# Nanobody replacements against a Rhodobacterales cAMP-binding protein

A histidine on a strand of the target, a cAMP-binding protein from Rhodobacterales, marked the site. Nearby lay leucine, isoleucine and methionine side chains, a loop lysine and part of a helix.

Target sequence: MLITFSAGDFVYKAQDKPDGAFLIHTGVVEVLSNTGFLLGTLNKGEIFGEIGELLSERRSVSARAKTNCTLMHIEAITLEKKLDECDAALKGILRSLALRLQSADRNYEELWNELQIYKSIKPND

Starting nanobody: QVQLVESGGGLVQAGGSLRLSCAASGRTFSTFDYGWFRQAPGKEREIVGAIEDRFGFPYYADSVRGRVTISRDYAQNTVYLQMNSLKPEDTAVYYCAAQGYSNDKSPLTEAGYDYWGQGTQVTVSS

Backbone model:
């Protein structure tokens, strides 16, 4: 099912209950941390929102349309069926990669915040 | 460049079923969507449905939802349109189309598709 979003609209926010994933047909989507820190952008052909489904967790990040977007909504039940059909070892690898990505996102924001604090206490020279 | 050849059209009784095939060749690895369109006599060509090629997620026009299924055979590089419970108003020329990755237009419109087949006639008699 194709859904349109205007620039600035949130597709979902951090801590929302997951409701499937999205595939980008047109436009650019921003990925934001809980605090609004820009983690990255996604373009045509990319899927997002899958990590909460893989890990059975609430959304770890927010997704916001940077431009007008057309997204394919992939229902949670569709993802569950594909994951249930997946080899157990492969499913475990996918879950491990999802956890590492979440950790990398947290570390990225943490380091950036530490740098900003350091810069704010250092005199301009 | 992608070449598309439809087949499987013909005459069918109302309430019957028919499966159309779209054989794809050429640079098919660069295709984002395959779409099925139809054009009844005297009408504009309209979308029936499409399938996103990499993950195999289909979507359908409301007018045919529940009566059609689009599927993908990667080994034969073929897209199928299965139509059930056919009605006389389904009589049309059916076209297969392909969207390349660089096309940013809506996959719900003709402009969203770069490559087109020649079409196959489906006639549903009452």
């Amino acid at each position: 099912m194709l859904i349109t979003f205007s620039a600035g609209d949130f597709v979902y926010k951090a801590q929302d209950k997951p409701d499937g994933a999205f595939l980008i047909h047109t436009g650019v989507v921003e990925v934001l941390s809980n605090t609004g820190f820009l983690l990255g952008t996604l373009n045509k052909g990319e899927i997002f929102g899958e990590i909460g489904e893989l890990l059975s967790e609430r959304r770890s990040v927010s997704a916001r349309a940077k431009t007008n977007c057309t997204l394919m909504h992939i229902e949670a039940i569709t993802l569950e069926k594909k994951l249930d059909e997946c080899d157990a070892a492969l499913k475990g690898i996918l879950r491990s990669l999802a956890l590492r990505l979440q950790s990398a996102d947290r570390n990225y924001e943490e380091l950036w915040n530490e740098l900003q604090i350091y810069k704010s206490i250092k005199p301009n020279d | 460049q992608v070449q598309l050849v439809e087949s499987g059209g013909g005459l069918v009784q109302a309430g019957g079923s028919l499966r159309l095939s779209c054989a794809a060749s050429g640079r098919t690895f660069s295709t984002f969507d395959y779409g099925w369109f139809r054009q009844a006599p005297g009408k504009e060509r309209e979308i029936v449905g499409a399938i996103e090629d990499r993950f195999g997620f289909p979507y359908y026009a409301d007018s045919v939802r529940g009566r059609v299924t689009i599927s993908r055979d990667y080994a034969q590089n073929t897209v199928y349109l299965q139509m059930n419970s056919l009605k006389p108003e389904d009589t049309a020329v059916y076209y297969c189309a392909a969207q390349g990755y660089s096309n940013d237009k809506s996959p719900l419109t003709e402009a969203g598709y770069d490559y087109w087949g020649q079409g196959t006639q489906v006639t549903v008699s009452s």

All structures and changes in binding described here were computed, not measured. Numbering runs sequentially along each chain, without an antibody scheme. Each variant was built on and compared with the parent, the best design up to that point.

## p.Lys105Ser and p.Pro107Leu

In the binder's CDR3, Lys105 grazed target Thr26, while Pro107 rested on target Leu2 and His25. The variant was predicted to behave as a severely compromised binder, with no reliable binding mode. The parent's contacts did not explain this, since leucine should suit a largely nonpolar patch.

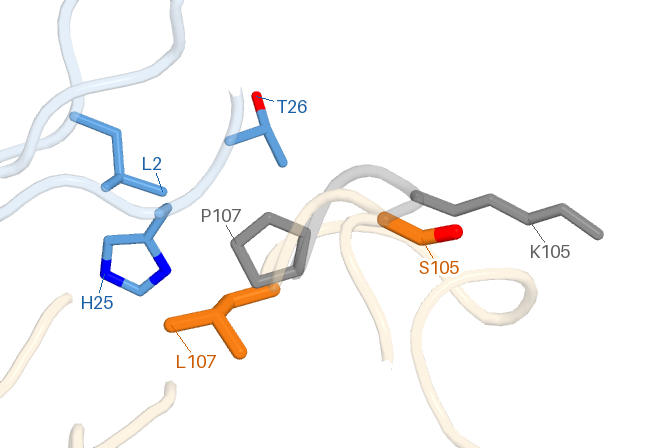
p.Pro107Leu and p.Lys105Ser are laid onto the parent's pose, with old side chains gray, new ones orange and target Leu2, His25 and Thr26 blue. In every panel, a dashed line is a polar contact in that particular model; the text follows the consensus of the predictions, so the two can differ.

## p.Phe32Glu and p.Asn103Tyr

Binder Phe32, in CDR1, lay against target His25, Lys44 and Gly45, and CDR3 Asn103 made a backbone hydrogen bond to that lysine. Relative to the parent, the pair greatly weakened the modelled association, and no dependable complex emerged. Glutamate may have been a poor substitute for a flat ring, even beside a lysine, although tyrosine's bulk could also have interfered.

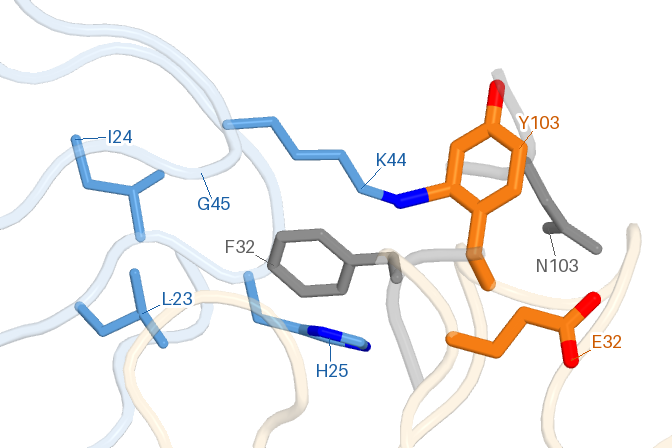
p.Phe32Glu and p.Asn103Tyr are shown near target His25, Lys44 and Gly45.

## p.Phe55Tyr and p.Tyr59His

In the binder's CDR2, Phe55 covered target Leu23 and Ile47, and Tyr59 touched target Leu2 and Met72. The replacements appeared to impair predicted binding severely, leaving the nanobody's placement uncertain. Both added polarity against hydrocarbon, and the hydroxyl at 55 perhaps lacked a partner.

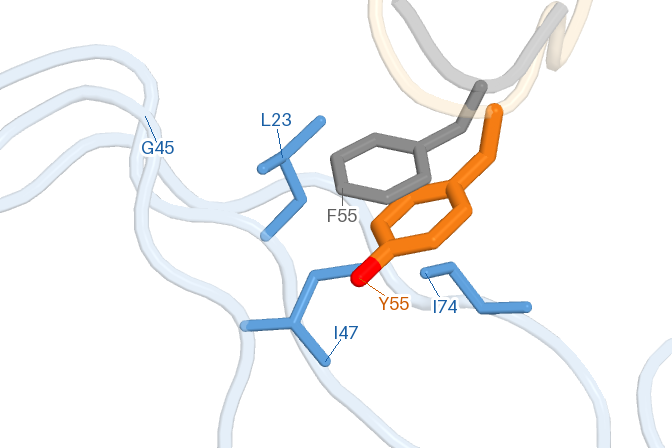
p.Phe55Tyr is laid onto the parent's pose beside target Leu23 and Ile47.

## p.Phe55Gln and p.Phe57Asp

Binder Phe55 met target Leu23 and Ile47, while its CDR2 neighbor Phe57 reached target Met72, Ile74, Thr78 and Lys82. This variant behaved as a far poorer binder in the prediction and found no convincing pose. Exchanging both rings for polar groups probably removed much of CDR2's hydrophobic contact.

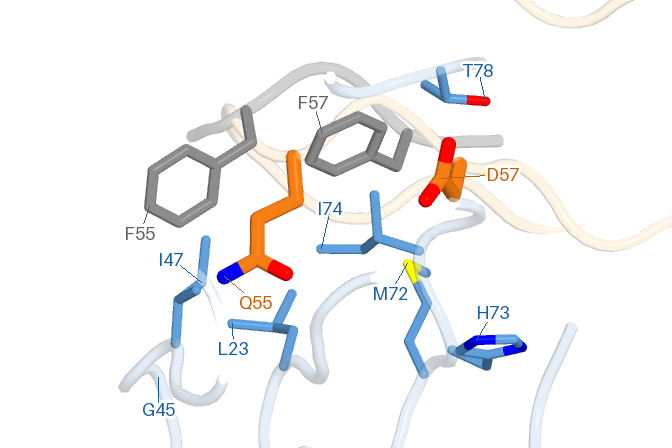
p.Phe55Gln and p.Phe57Asp are laid onto the parent's pose near target Leu23, Ile47, Ile74 and Thr78.

## p.Phe55Asp and p.Leu108Met

Binder Phe55, over target Leu23 and Ile47, was replaced together with CDR3 Leu108, which touched target Leu2. The computed association was much weaker than the parent's, with no trustworthy geometry. Burying a carboxylate is costly, so aspartate was a likelier cause than the conservative methionine.

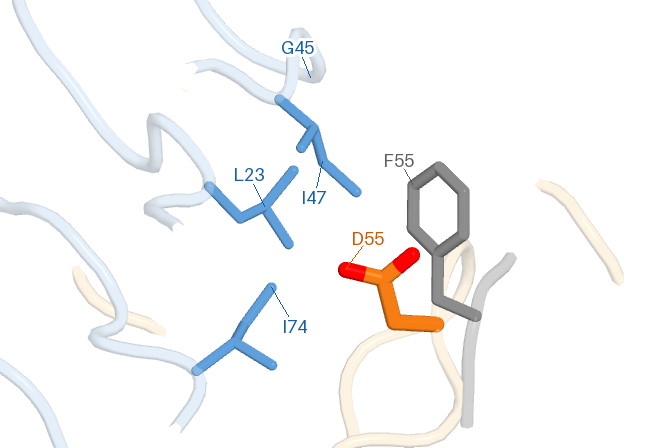
p.Phe55Asp is laid onto the parent's pose beside target Leu23 and Ile47.

## p.Asp33Phe and p.Tyr59Lys

Binder Asp33, in CDR1, only brushed target His25, whereas Tyr59 leaned on target Leu2 and Met72. The pair appeared to improve predicted binding, and the variant became the parent.

Phe33 packed against target His25 and Met72. Lys59 retained Met72 and hydrogen-bonded to the target's His73 backbone. Elsewhere, binder Phe32 gained target Leu23, Gln99 switched its hydrogen bond from target Lys44 to His25, and Tyr101 formed a backbone bond to Lys44. Binder Phe57 lost target Met72, and Leu108 lost target Leu2. Trading an underused charge at 33 for a ring plausibly helped, but neither replacement was tested alone.

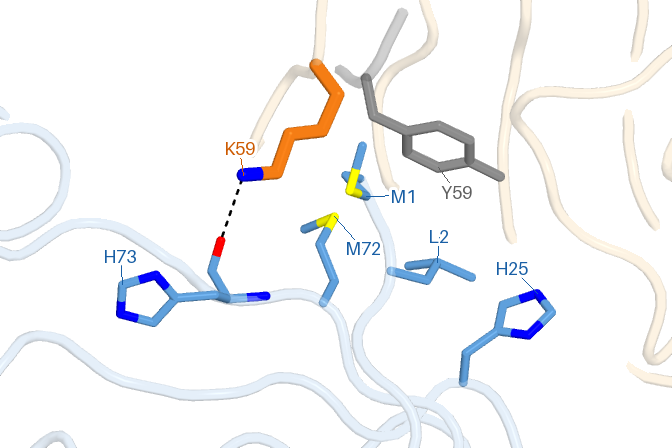
p.Tyr59Lys is shown with target Leu2, Met72 and His73.

## p.Glu52Asp and p.Pro107Leu

Binder Glu52, in CDR2, touched target Leu23, and Pro107 still sat on target Leu2 and His25. The variant was predicted to be an improved binder and was carried forward.

Both new residues kept the same partners, while binder Phe33 took over Phe32's contact with target Leu23. The shorter acid may have made room for that ring, or leucine may have fitted more snugly than proline. Leu107 had earlier accompanied a large loss, so its context evidently mattered.

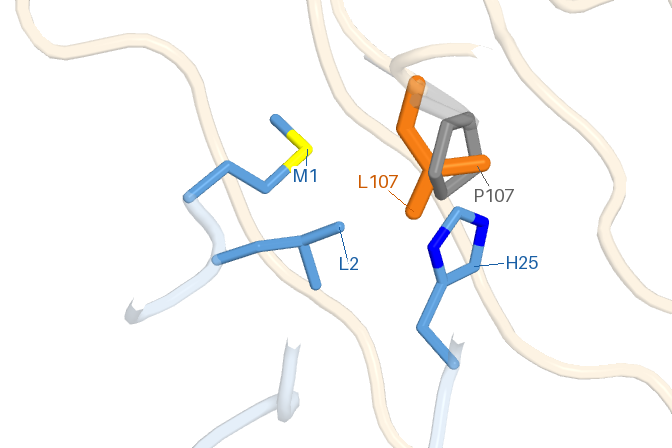
p.Pro107Leu is shown with target Met1, Leu2 and His25.

## p.Phe33Arg and p.Arg54Lys

Binder Phe33 now spanned target Leu23, His25 and Met72, and CDR2 Arg54 hydrogen-bonded to the target's Gly45 backbone. Relative to the parent, these replacements sharply weakened the predicted association, and no credible pose remained. Arginine probably brought charge to a surface better served by a ring, and lysine may not have preserved the hydrogen bond.

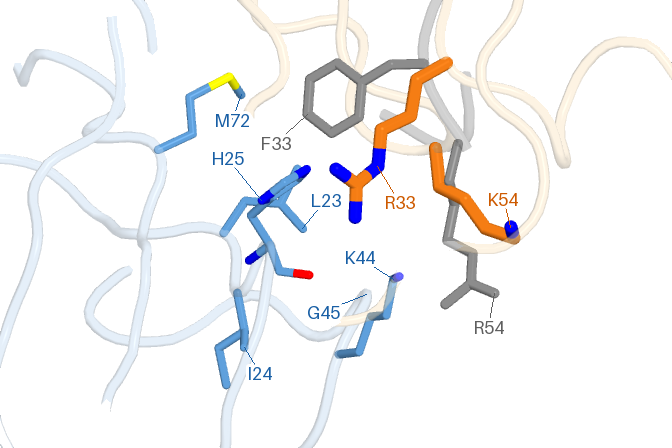
p.Phe33Arg and p.Arg54Lys are laid onto the parent's pose near target Leu23, His25, Gly45 and Met72.

## p.Asp52Thr and p.Leu107Ile

Binder Asp52 contacted target Leu23, and Leu107 contacted target Leu2 and His25. The pair appeared to impair modelled binding heavily, leaving the arrangement unresolved. Both new side chains branch at the beta carbon, which might have strained the loops, but the contacts offered no clear explanation.

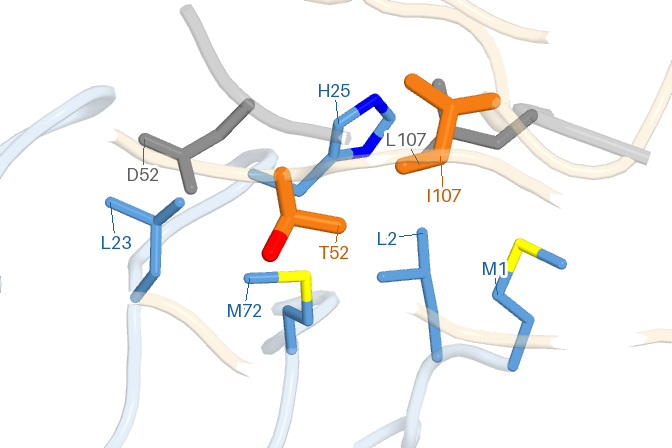
p.Asp52Thr and p.Leu107Ile are laid onto the parent's pose near target Leu2, Leu23 and His25.

## p.Lys59Leu and p.Lys105Ser

Binder Lys59 lay along target Met1, Met72 and His73, bonding to the His73 backbone, while Lys105 skimmed target His25. The variant behaved as a better binder in the calculation and became the parent.

Leu59 gave up the hydrogen bond and nestled against target Leu2 and Met72, and binder Leu108 regained Leu2. Ser105 remained peripheral. A fuller hydrophobic cluster around Leu2 may have outweighed the lost bond, though the serine could have contributed.

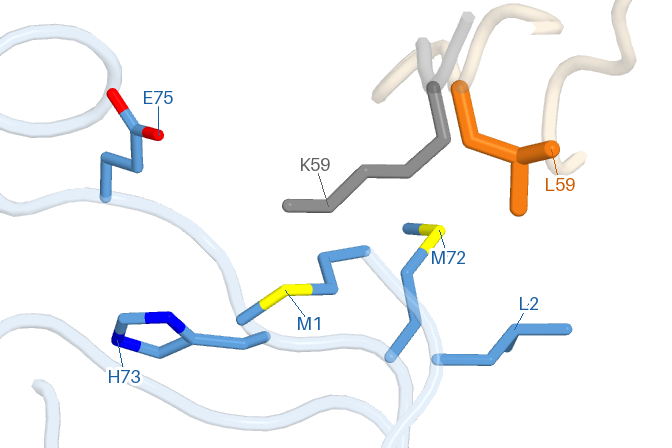
p.Lys59Leu is shown with target Met1, Leu2, Met72 and His73.

## p.Phe57Ser and p.Leu107Phe

Binder Phe57 rested on target Ile74 and the helical Thr78 and Lys82, while Leu107 covered target Leu2 and His25. The replacements left the computed association far weaker than the parent's and the pose doubtful. Serine probably could not cover the helix face, and phenylalanine may have crowded position 107.

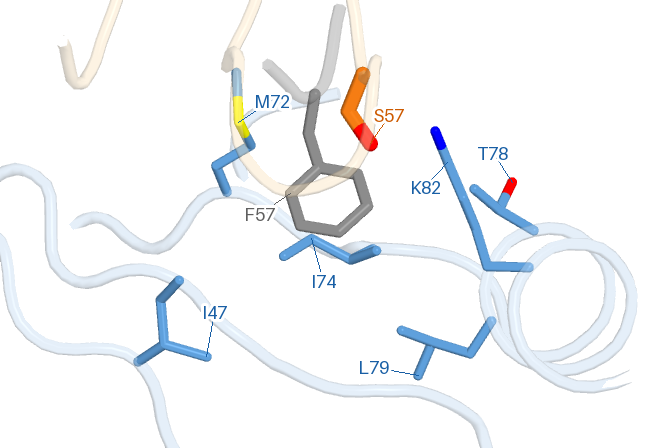
p.Phe57Ser is shown with target Ile74, Thr78 and Lys82.

## p.Leu59Lys and p.Ser106Pro

Binder Leu59 touched target Leu2 and Met72, whereas CDR3 Ser106 had no lasting target contact. The pair appeared to impair predicted binding greatly.

Lys59 lay against target Met1 and Met72, Pro106 made no persistent contact, and binder Leu108 again lost target Leu2. The cluster around Leu2 seemed to loosen, but earlier parents had tolerated Lys59, so proline's constraint on CDR3 may also have mattered.

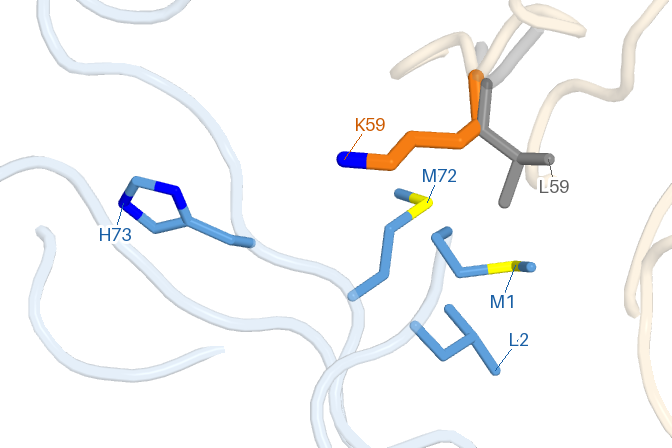
p.Leu59Lys is shown with target Met1, Leu2 and Met72.

## p.Phe32Leu and p.Phe55Leu

Binder Phe32 faced target His25, Lys44 and Gly45, and Phe55 faced target Leu23 and Ile47. The variant was predicted to be a badly compromised binder, without a well-defined complex. Because leucine is also hydrophobic, at least one position probably needed a ring's size or flatness.

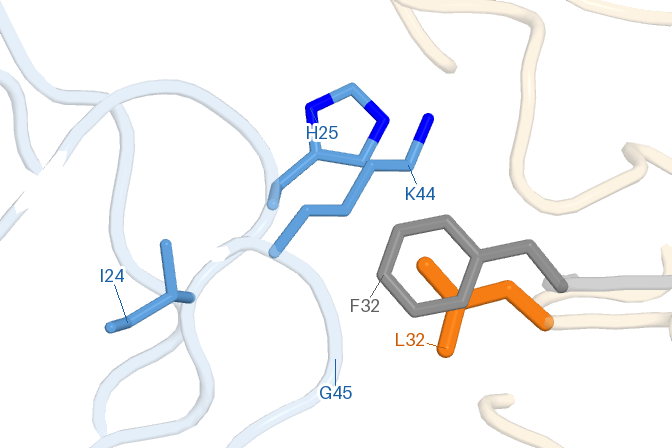
p.Phe32Leu is shown with target His25, Lys44 and Gly45.

## p.Arg54Pro and p.Phe55Arg

Binder Arg54 by now only grazed target Gly45, while Phe55 still covered target Leu23 and Ile47. Relative to the parent, the pair drastically weakened the modelled association, and no reliable placement was found. Charge against a nonpolar patch, a distorted CDR2 backbone, or both could have been responsible.

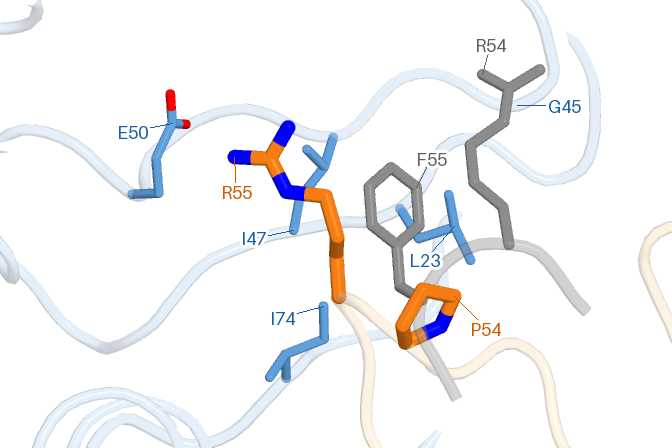
p.Arg54Pro and p.Phe55Arg are laid onto the parent's pose near target Leu23, Gly45 and Ile47.

## p.Arg54Pro and p.Leu108Tyr

Binder Arg54 had its marginal contact with target Gly45, and Leu108 lay on target Leu2. These replacements appeared to impair predicted binding severely, leaving the pose uncertain. Both variants with Pro54 fared badly, suggesting that CDR2 could not accommodate proline there, although tyrosine may have overfilled the space beside Leu2.

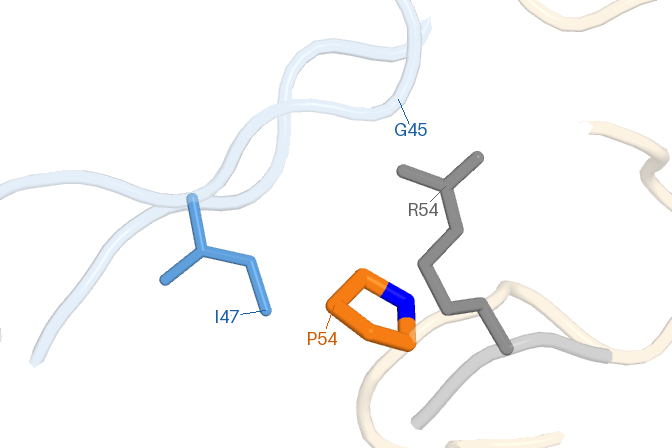
p.Arg54Pro is shown with target Gly45 and Ile47.

## The resulting design and the target's preferences

The best design overall combined p.Asp33Phe, p.Glu52Asp, p.Tyr59Leu, p.Lys105Ser and p.Pro107Leu. Its interface was modelled with confidence, and it was predicted to bind far better than the starting nanobody.

Final nanobody: QVQLVESGGGLVQAGGSLRLSCAASGRTFSTFFYGWFRQAPGKEREIVGAIDDRFGFPLYADSVRGRVTISRDYAQNTVYLQMNSLKPEDTAVYYCAAQGYSNDSSLLTEAGYDYWGQGTQVTVSS

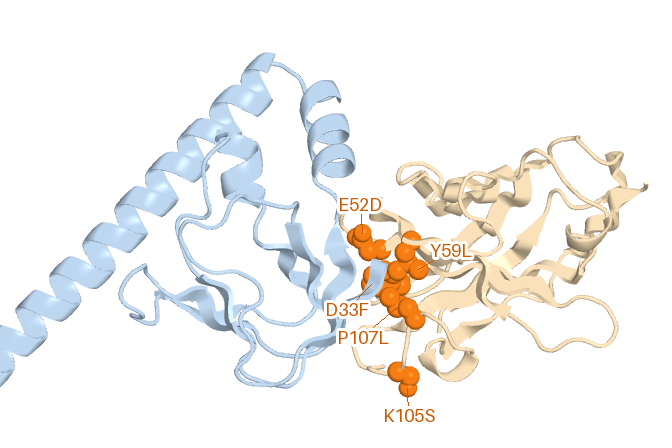
The final complex is shown with the target pale blue, the binder pale orange and side chains that differ from the start as orange spheres.

The predictions favored a mostly hydrophobic binder face. Phenylalanines at 32 and 33 flanked target His25, Phe55 covered target Leu23 and Ile47, and Phe57 reached target Ile74 and the helix. Leucines at binder positions 59, 107 and 108 gathered around target Leu2, while the short Asp52 suited the space beside target Leu23.

The binder's CDR3 supplied the polar contacts. Gln99 hydrogen-bonded to target His25, Tyr101 and Asn103 made backbone bonds to target Lys44, and Asp104 formed a salt bridge with that lysine while touching target Thr26.

The predictions disfavored polar or charged substitutes for the four phenylalanines, proline at 54 or 106, and larger rings at 107 or 108. Even conservative exchanges accompanied large losses, and every variant that changed Phe55 fared badly. Since all replacements came in pairs, these preferences remain inferences about individual positions.